# Sixteen Residues or One? Reading a Nanobody's Grip on a Repeat ProteinPlease disregard the title above, which was a false start. The document begins here.

# A Nanobody on a Helical Repeat Protein, One Mutation at a Time

## The two sequences and the site

Target, a tetratricopeptide repeat protein from Planctomycetota: MSEIETLVAQQKWKRAQALLQRELLSSPTDHWVWFTLSLTYYEQKQYEQALECSKRAVQLQPDCPLALWHYAGALSMTGREEAAVAIWTVLLEMDIKQVAHGDCGEGMDWALRLINDVQYRLGRYFQRRGKTDLACAAFEKYLHNRAHGVESTYDQRPVKAYLAGTRVAR

Starting binder, a nanobody: QVQLVESGGGLVQAGDSLRLSCAASGRGVRHYAMGWFRQAPGKERERVASIGAIGDFTDYADSVKGRFTISRDNAKRTLYLQMNTLKPEDTAVYYCAAEDILGDLYWGQGTQVTVSS

Backbone model:
């Protein structure tokens, strides 16, 4: 597993994928292998394969935040956005200590970043659907967290621009 | 364990209104997509209306658009179907359905709606 983790950190998706596929031969019920394989497919834009793998991970461990996150991402990228919203709301309602320190947890800073990335994804979903009040609510929570030192994989500048524009328009 | 229990069916006259309720219980059910289906005698079960987990998206069968309204109250874990301007062709057993995050469907036992002319 340390070789696979190294390859993932280096974004060597094809090599990580090959090792993960071999790992499934000996560890077919390891949800970490399944959602990590999903990540390699997702990053290679093979979203239907990512969906199959992440769904399997959720079947194996339905309360794993990483399995849920990868599954929601794959659902979103395969045109199943309402299903992704359901999972994002599950993630937002999880006890943050369970996210941080549970089976797949990587600590509080990591957990807060994951949850803030969910806020961003919900904001973008509502924005694309013209649900301005809901988009603003999600994005305001996202920016509040950023102002208090919570990280995110997403840039806050487009979010600030969007909120400024909605205030001018009304 | 998801359980869905419908209520509010009955015998009404054409043009009347009726409101169906579905009480949902079970872990996580407030995050499920939900819907109403119906089955008339001799016909296959058909979708009537569906609603997303947070109520932000609804969809209706063409035959009920403008007459029926689906809604949900997640605090009470209850799904509703407001049926206005009922027609004899709306006569059916109405079923509550819920779809978990994996796409598996759960069904209630149904409630009879009979619309006489």

Residues were numbered sequentially along each chain, not by an antibody scheme. Every structure here was modelled, and every change in binding was a prediction, not a measurement.

The target's site lay mostly on helices. Its middle was greasy, with A83, V85, A86, I87 and V90, and Y125 and F126 lay to one side. Charge surrounded this patch: E82 and E93 were acidic, while K55, R80, R129 and K131 were basic.

All three binding loops of the nanobody took part. In CDR1, binder R30 formed a salt bridge with target E93, and binder H31 hydrogen-bonded to T89 and E93. In CDR2, binder A53, I54, D56 and F57 covered A86, V85, F126, Y125 and E82. In CDR3, the backbones of binder I101 and L102 hydrogen-bonded to target Y71 and K55.

Each mutant was compared with the parent sequence, meaning the best design so far. After each introduction, try guessing the result.

## A33L

Binder A33, in CDR1, had no lasting contact with the target. The mutation put a much larger greasy side chain there.

The mutant ranked better and became the parent sequence. L33 now lay against target E82 and A83, and binder D56 picked up contact with Y125. The likely reason is size: leucine could reach a surface that alanine could not.

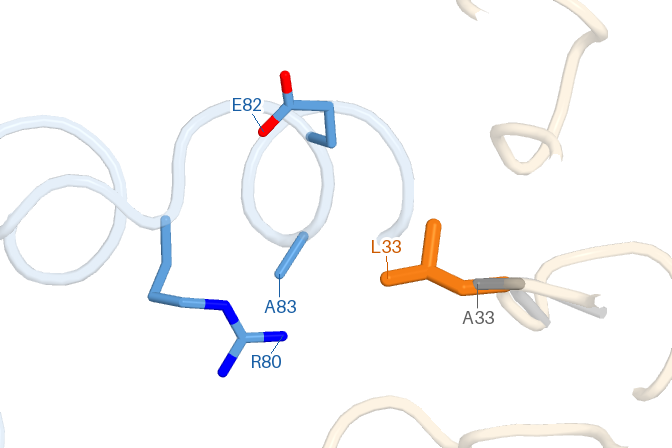
Close-up of A33L with target residues R80, E82 and A83; the old side chain is gray, the new one orange and the target's residues blue. Here and below, any dashes link polar atoms that lie close in one sampled model; the text goes by what most predictions agree on, which may be fewer bonds.

## I101Y

Binder I101, in CDR3, rested its side chain on target I87 while its backbone hydrogen-bonded to Y71. The mutation brought in a larger, aromatic side chain with a polar hydroxyl.

Predicted affinity decreased, so the parent sequence stayed. Y101 kept the backbone bond and the I87 contact and added V58 and L68, while binder H31 lost its contact with T89. More contact did not mean better binding here; perhaps the bulkier ring fitted less comfortably.

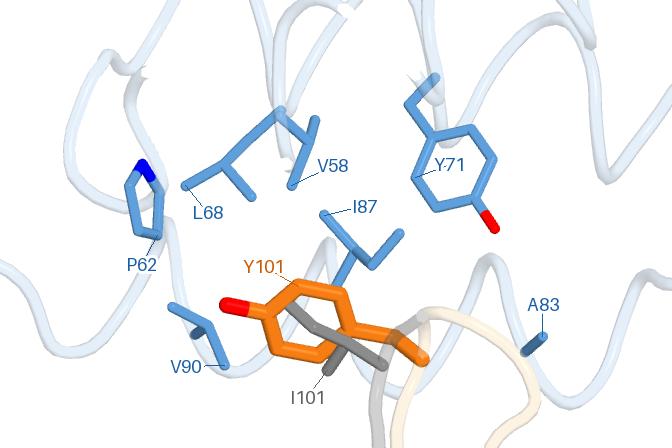
Close-up of I101Y with target residues V58, P62, L68, Y71, A83, I87 and V90.

## I54L

Binder I54, in CDR2, sat against target V85, T89 and F126. Leucine has the same size and greasiness, but branches differently.

The mutant ranked level with the parent sequence, which was kept. L54 touched the same three target residues, though binder D56 lost its contact with Y125. The similar chemistry of the two side chains probably explains the tie.

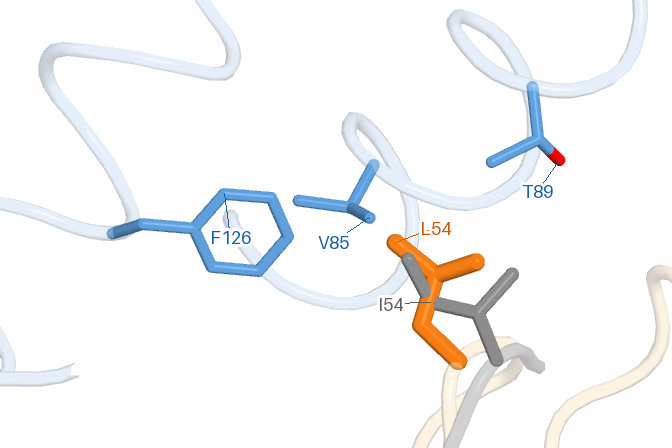
Close-up of I54L with target residues V85, T89 and F126.

## E99F

Binder E99, in CDR3, formed a salt bridge with target R80. The mutation replaced its negative charge with an aromatic ring.

Computed binding went down, and the parent sequence was retained. F99 found no lasting partner on the target, and binder L33 lost its contact with A83. The plainest inference is that an uncharged ring could not replace the ionic pairing with R80.

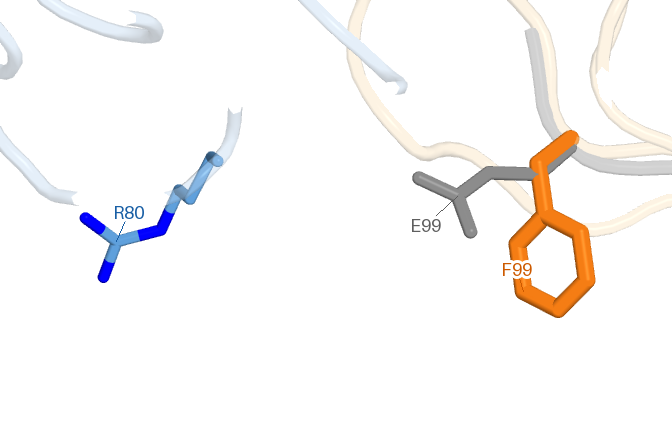
Close-up of E99F with target residue R80.

## D56M

Binder D56, in CDR2, hydrogen-bonded to target Y125 and lay against its ring. Methionine is longer, flexible and uncharged.

There was no real change in predicted affinity, and the parent sequence stayed. M56 gave up Y125 and settled against K131 and L134, while binder I54 lost its contact with T89. The new greasy contact may have made up for the lost polar one.

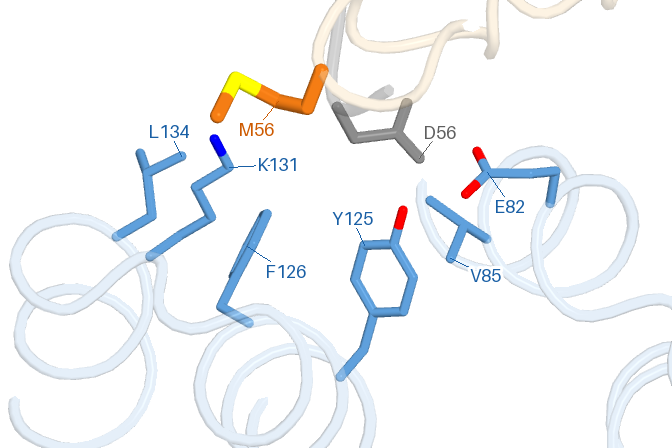
Close-up of D56M with target residues E82, V85, Y125, F126, K131 and L134.

## D56F

The same binder residue, D56, with the same bond to target Y125, was next replaced by a flat aromatic ring.

Again the mutant ranked about equal, and the parent sequence was unchanged. F56 lay against F126 and L134. Nearby, binder F57 gained Y125 and K131, while I54 lost T89. As with methionine, greasy contact may have offset the missing hydrogen bond.

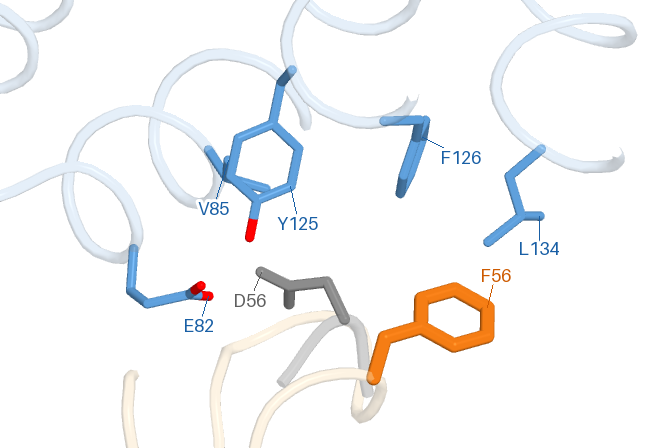
Close-up of D56F with target residues E82, V85, Y125, F126 and L134.

## H31D

Binder H31, in CDR1, hydrogen-bonded to target T89 and E93 and also lay against V90. The mutation exchanged histidine for a smaller, acidic side chain.

This mutant ranked worse, leaving the parent sequence in place. D31 kept only the contact with V90, and its negative charge sat close to that of E93. Repulsion between the two acids is the likely reason.

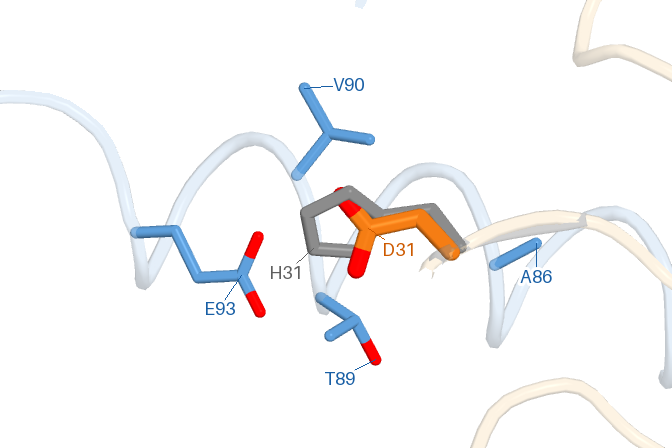
Close-up of H31D with target residues A86, T89, V90 and E93.

## R30H

Binder R30, next door in CDR1, held target E93 through a salt bridge. Histidine is shorter and carries less positive charge at neutral pH.

Predicted affinity increased, and the mutant became the parent sequence. H30 still met E93, now through a hydrogen bond. The contacts do not explain the gain, since trading a salt bridge for a hydrogen bond might have been expected to cost something.

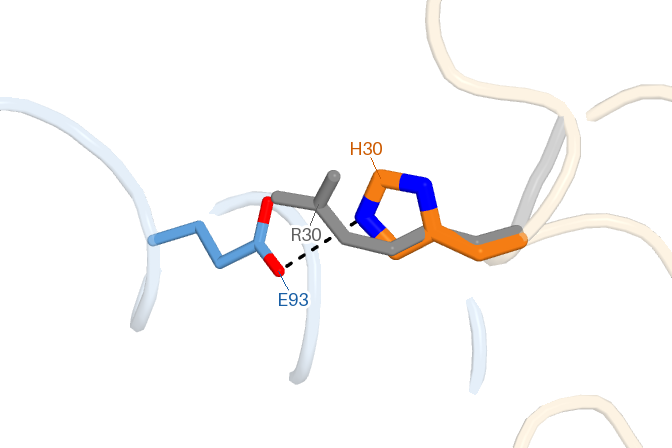
Close-up of R30H with target residue E93.

## A53V

Binder A53, in CDR2, made a small greasy contact with target A86. The mutation kept that character and added bulk.

The result was a predicted gain, and the parent sequence now carried V53 along with L33 and H30. V53 touched the same target residue, A86. Its larger greasy surface probably filled the space beside A86 better.

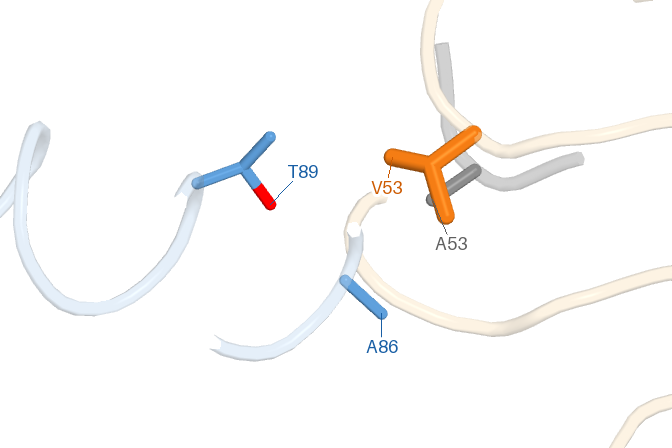
Close-up of A53V with target residues A86 and T89.

## F57Y

Binder F57, in CDR2, lay against target E82. Tyrosine kept the ring and added a hydroxyl group.

The two ranked about the same, so the parent sequence was kept. Y57 still lay against E82, with no new partner for its hydroxyl. That probably left the ring doing the same job as before.

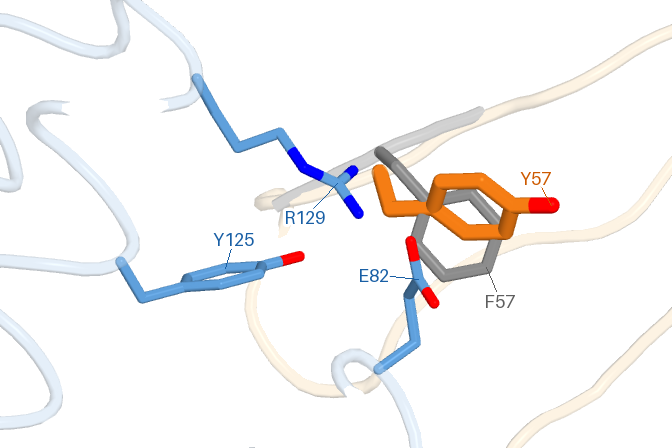
Close-up of F57Y with target residues E82, Y125 and R129.

## H31F

Binder H31 still hydrogen-bonded to target T89 and E93. This time the mutation kept an aromatic ring but removed its ability to hydrogen-bond.

Computed binding went down sharply, and the parent sequence stayed. The whole binder shifted in the model. F31 was left with only a marginal contact at A86, binder H30 turned from E93 to D63 and V90, and binder L33 lost both E82 and A83. Losing the polar hold on T89 and E93 probably undid the original placement.

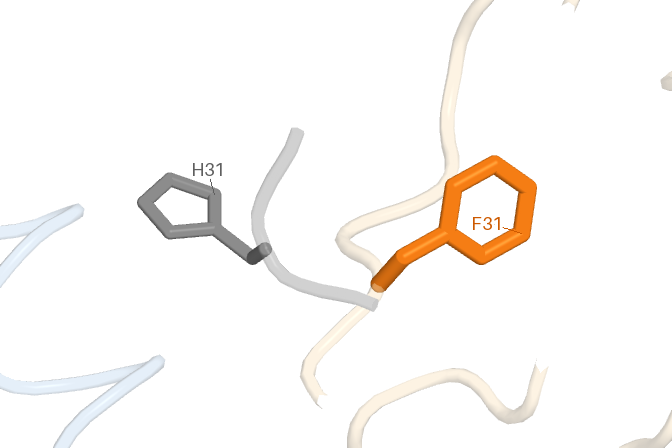
Close-up of H31F, with the old binder laid onto the new pose; no target residue is close enough to be drawn.

## V53T

Binder V53 lay against target A86. Threonine is nearly the same size, but swaps a methyl group for a hydroxyl.

The mutant ranked worse, and V53 remained in the parent sequence. T53 still touched A86, but binder I54 lost T89 and binder D56 lost F126. With size almost constant, the added polarity beside a greasy alanine is the likely cause.

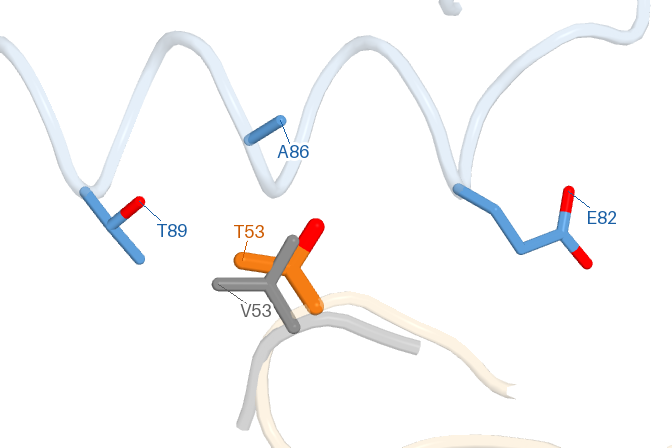
Close-up of V53T with target residues E82, A86 and T89.

## L33E

Binder L33 covered target E82 and A83. The mutation put a negative charge in place of its greasy side chain.

There was a predicted loss, and the parent sequence was kept. E33 held no lasting contact with the target, although binder I101 gained A86. A charged side chain was probably a poor substitute for a greasy one here, particularly with acidic E82 nearby.

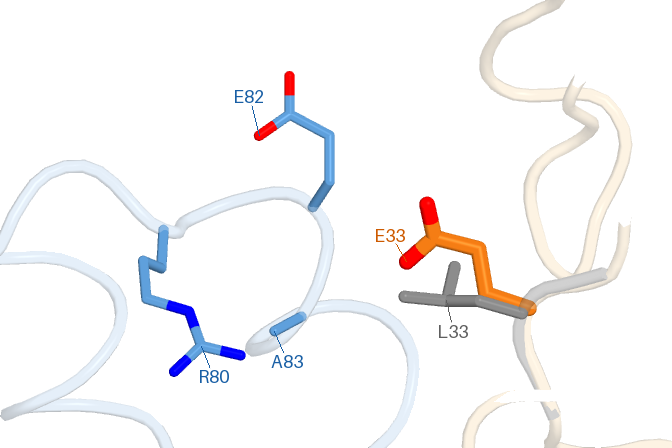
Close-up of L33E with target residues R80, E82 and A83.

## L33V

At the same position, where binder L33 met target E82 and A83, valine kept the greasy character but shortened the side chain.

The mutant ranked far worse, so the parent sequence held. V33 made only a faint contact with E82, and the salt bridge between binder E99 and target R80 was lost too. Valine was probably too short, though that alone may not account for so large a drop.

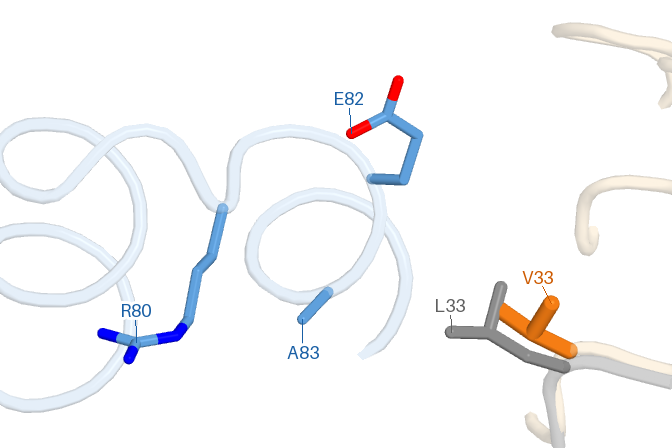
Close-up of L33V with target residues R80, E82 and A83.

## I101W

Binder I101 still touched target I87, with its backbone bonded to Y71. Tryptophan is the largest side chain of all.

Predicted affinity fell by a wide margin, and the parent sequence stayed. W101 kept the backbone bond and I87 and even added V90, while binder D56 lost F126. As with tyrosine, the extra contact did not help; excess bulk is a reasonable guess, but the contacts do not prove it.

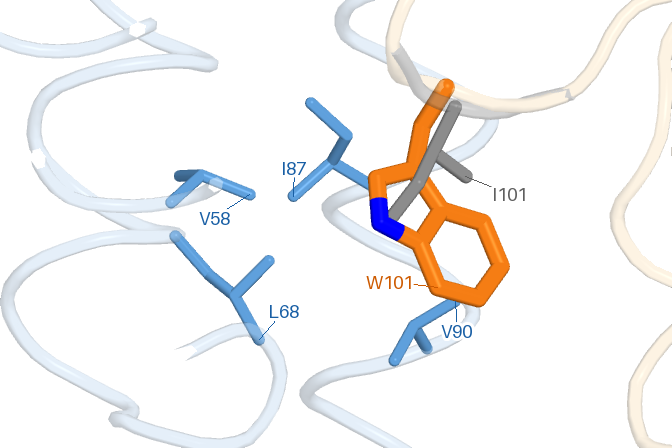
Close-up of I101W with target residues V58, L68, I87 and V90.

## D56G

Binder D56 hydrogen-bonded to target Y125 and also touched F126. Glycine removed the side chain altogether.

The mutant ranked about level, and the parent sequence was retained. G56 made no lasting contact, but binder F57 moved from E82 to Y125, F126 and R129. Those new contacts may have covered the loss.

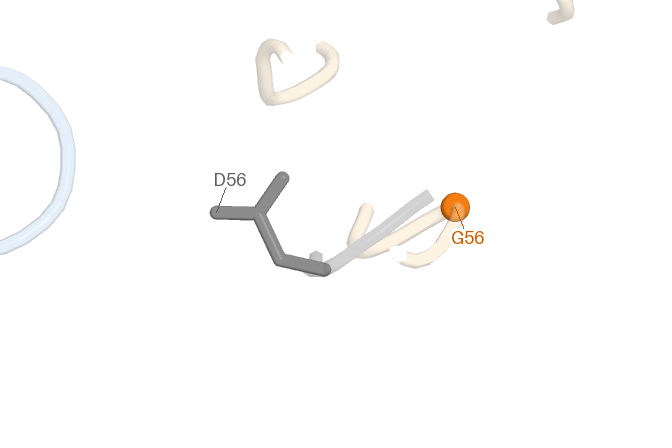
Close-up of D56G, with the old binder laid onto the new pose; no target residue is close enough to be drawn.

## The final design

The best design carried A33L, R30H and A53V, and it ranked far better than the start. Its interface was modelled with confidence, but whether it really binds is unknown.

Final binder: QVQLVESGGGLVQAGDSLRLSCAASGRGVHHYLMGWFRQAPGKERERVASIGVIGDFTDYADSVKGRFTISRDNAKRTLYLQMNTLKPEDTAVYYCAAEDILGDLYWGQGTQVTVSS

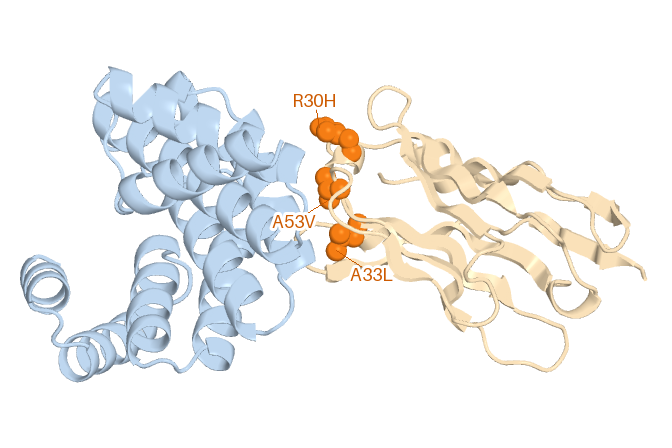
The whole final complex, with the target in pale blue, the binder in pale orange, and the side chains that differ from the start as orange spheres.

## What this target wants from a binder

The predictions favored a greasy centre with polar and charged anchors around it.

In CDR1, position 33 called for leucine, long enough to cover target E82 and A83; alanine, valine and glutamate all ranked lower. Position 31 favored histidine, which bonded to T89 and E93; phenylalanine lost those bonds, and aspartate brought a charge that E93 would repel. Position 30 favored histidine over arginine, for reasons the contacts left open.

In CDR2, position 53 favored a compact, greasy valine against A86, over smaller alanine or more polar threonine. Position 54 accepted isoleucine or leucine, and position 57 phenylalanine or tyrosine. Position 56 was tolerant: aspartate, methionine, phenylalanine and glycine ranked about equally, so its bond to Y125 seemed dispensable.

In CDR3, glutamate at position 99 was worth keeping for its salt bridge with R80, at least over phenylalanine. Position 101 favored isoleucine over the larger tyrosine and tryptophan, even though both kept the backbone bond to Y71. L102 also seemed to anchor the loop, but it was never varied.

The predictions advised against acidic side chains facing E82 or E93, polar groups against A86, and large rings at position 101. They also warned against judging a mutation by its added contacts alone.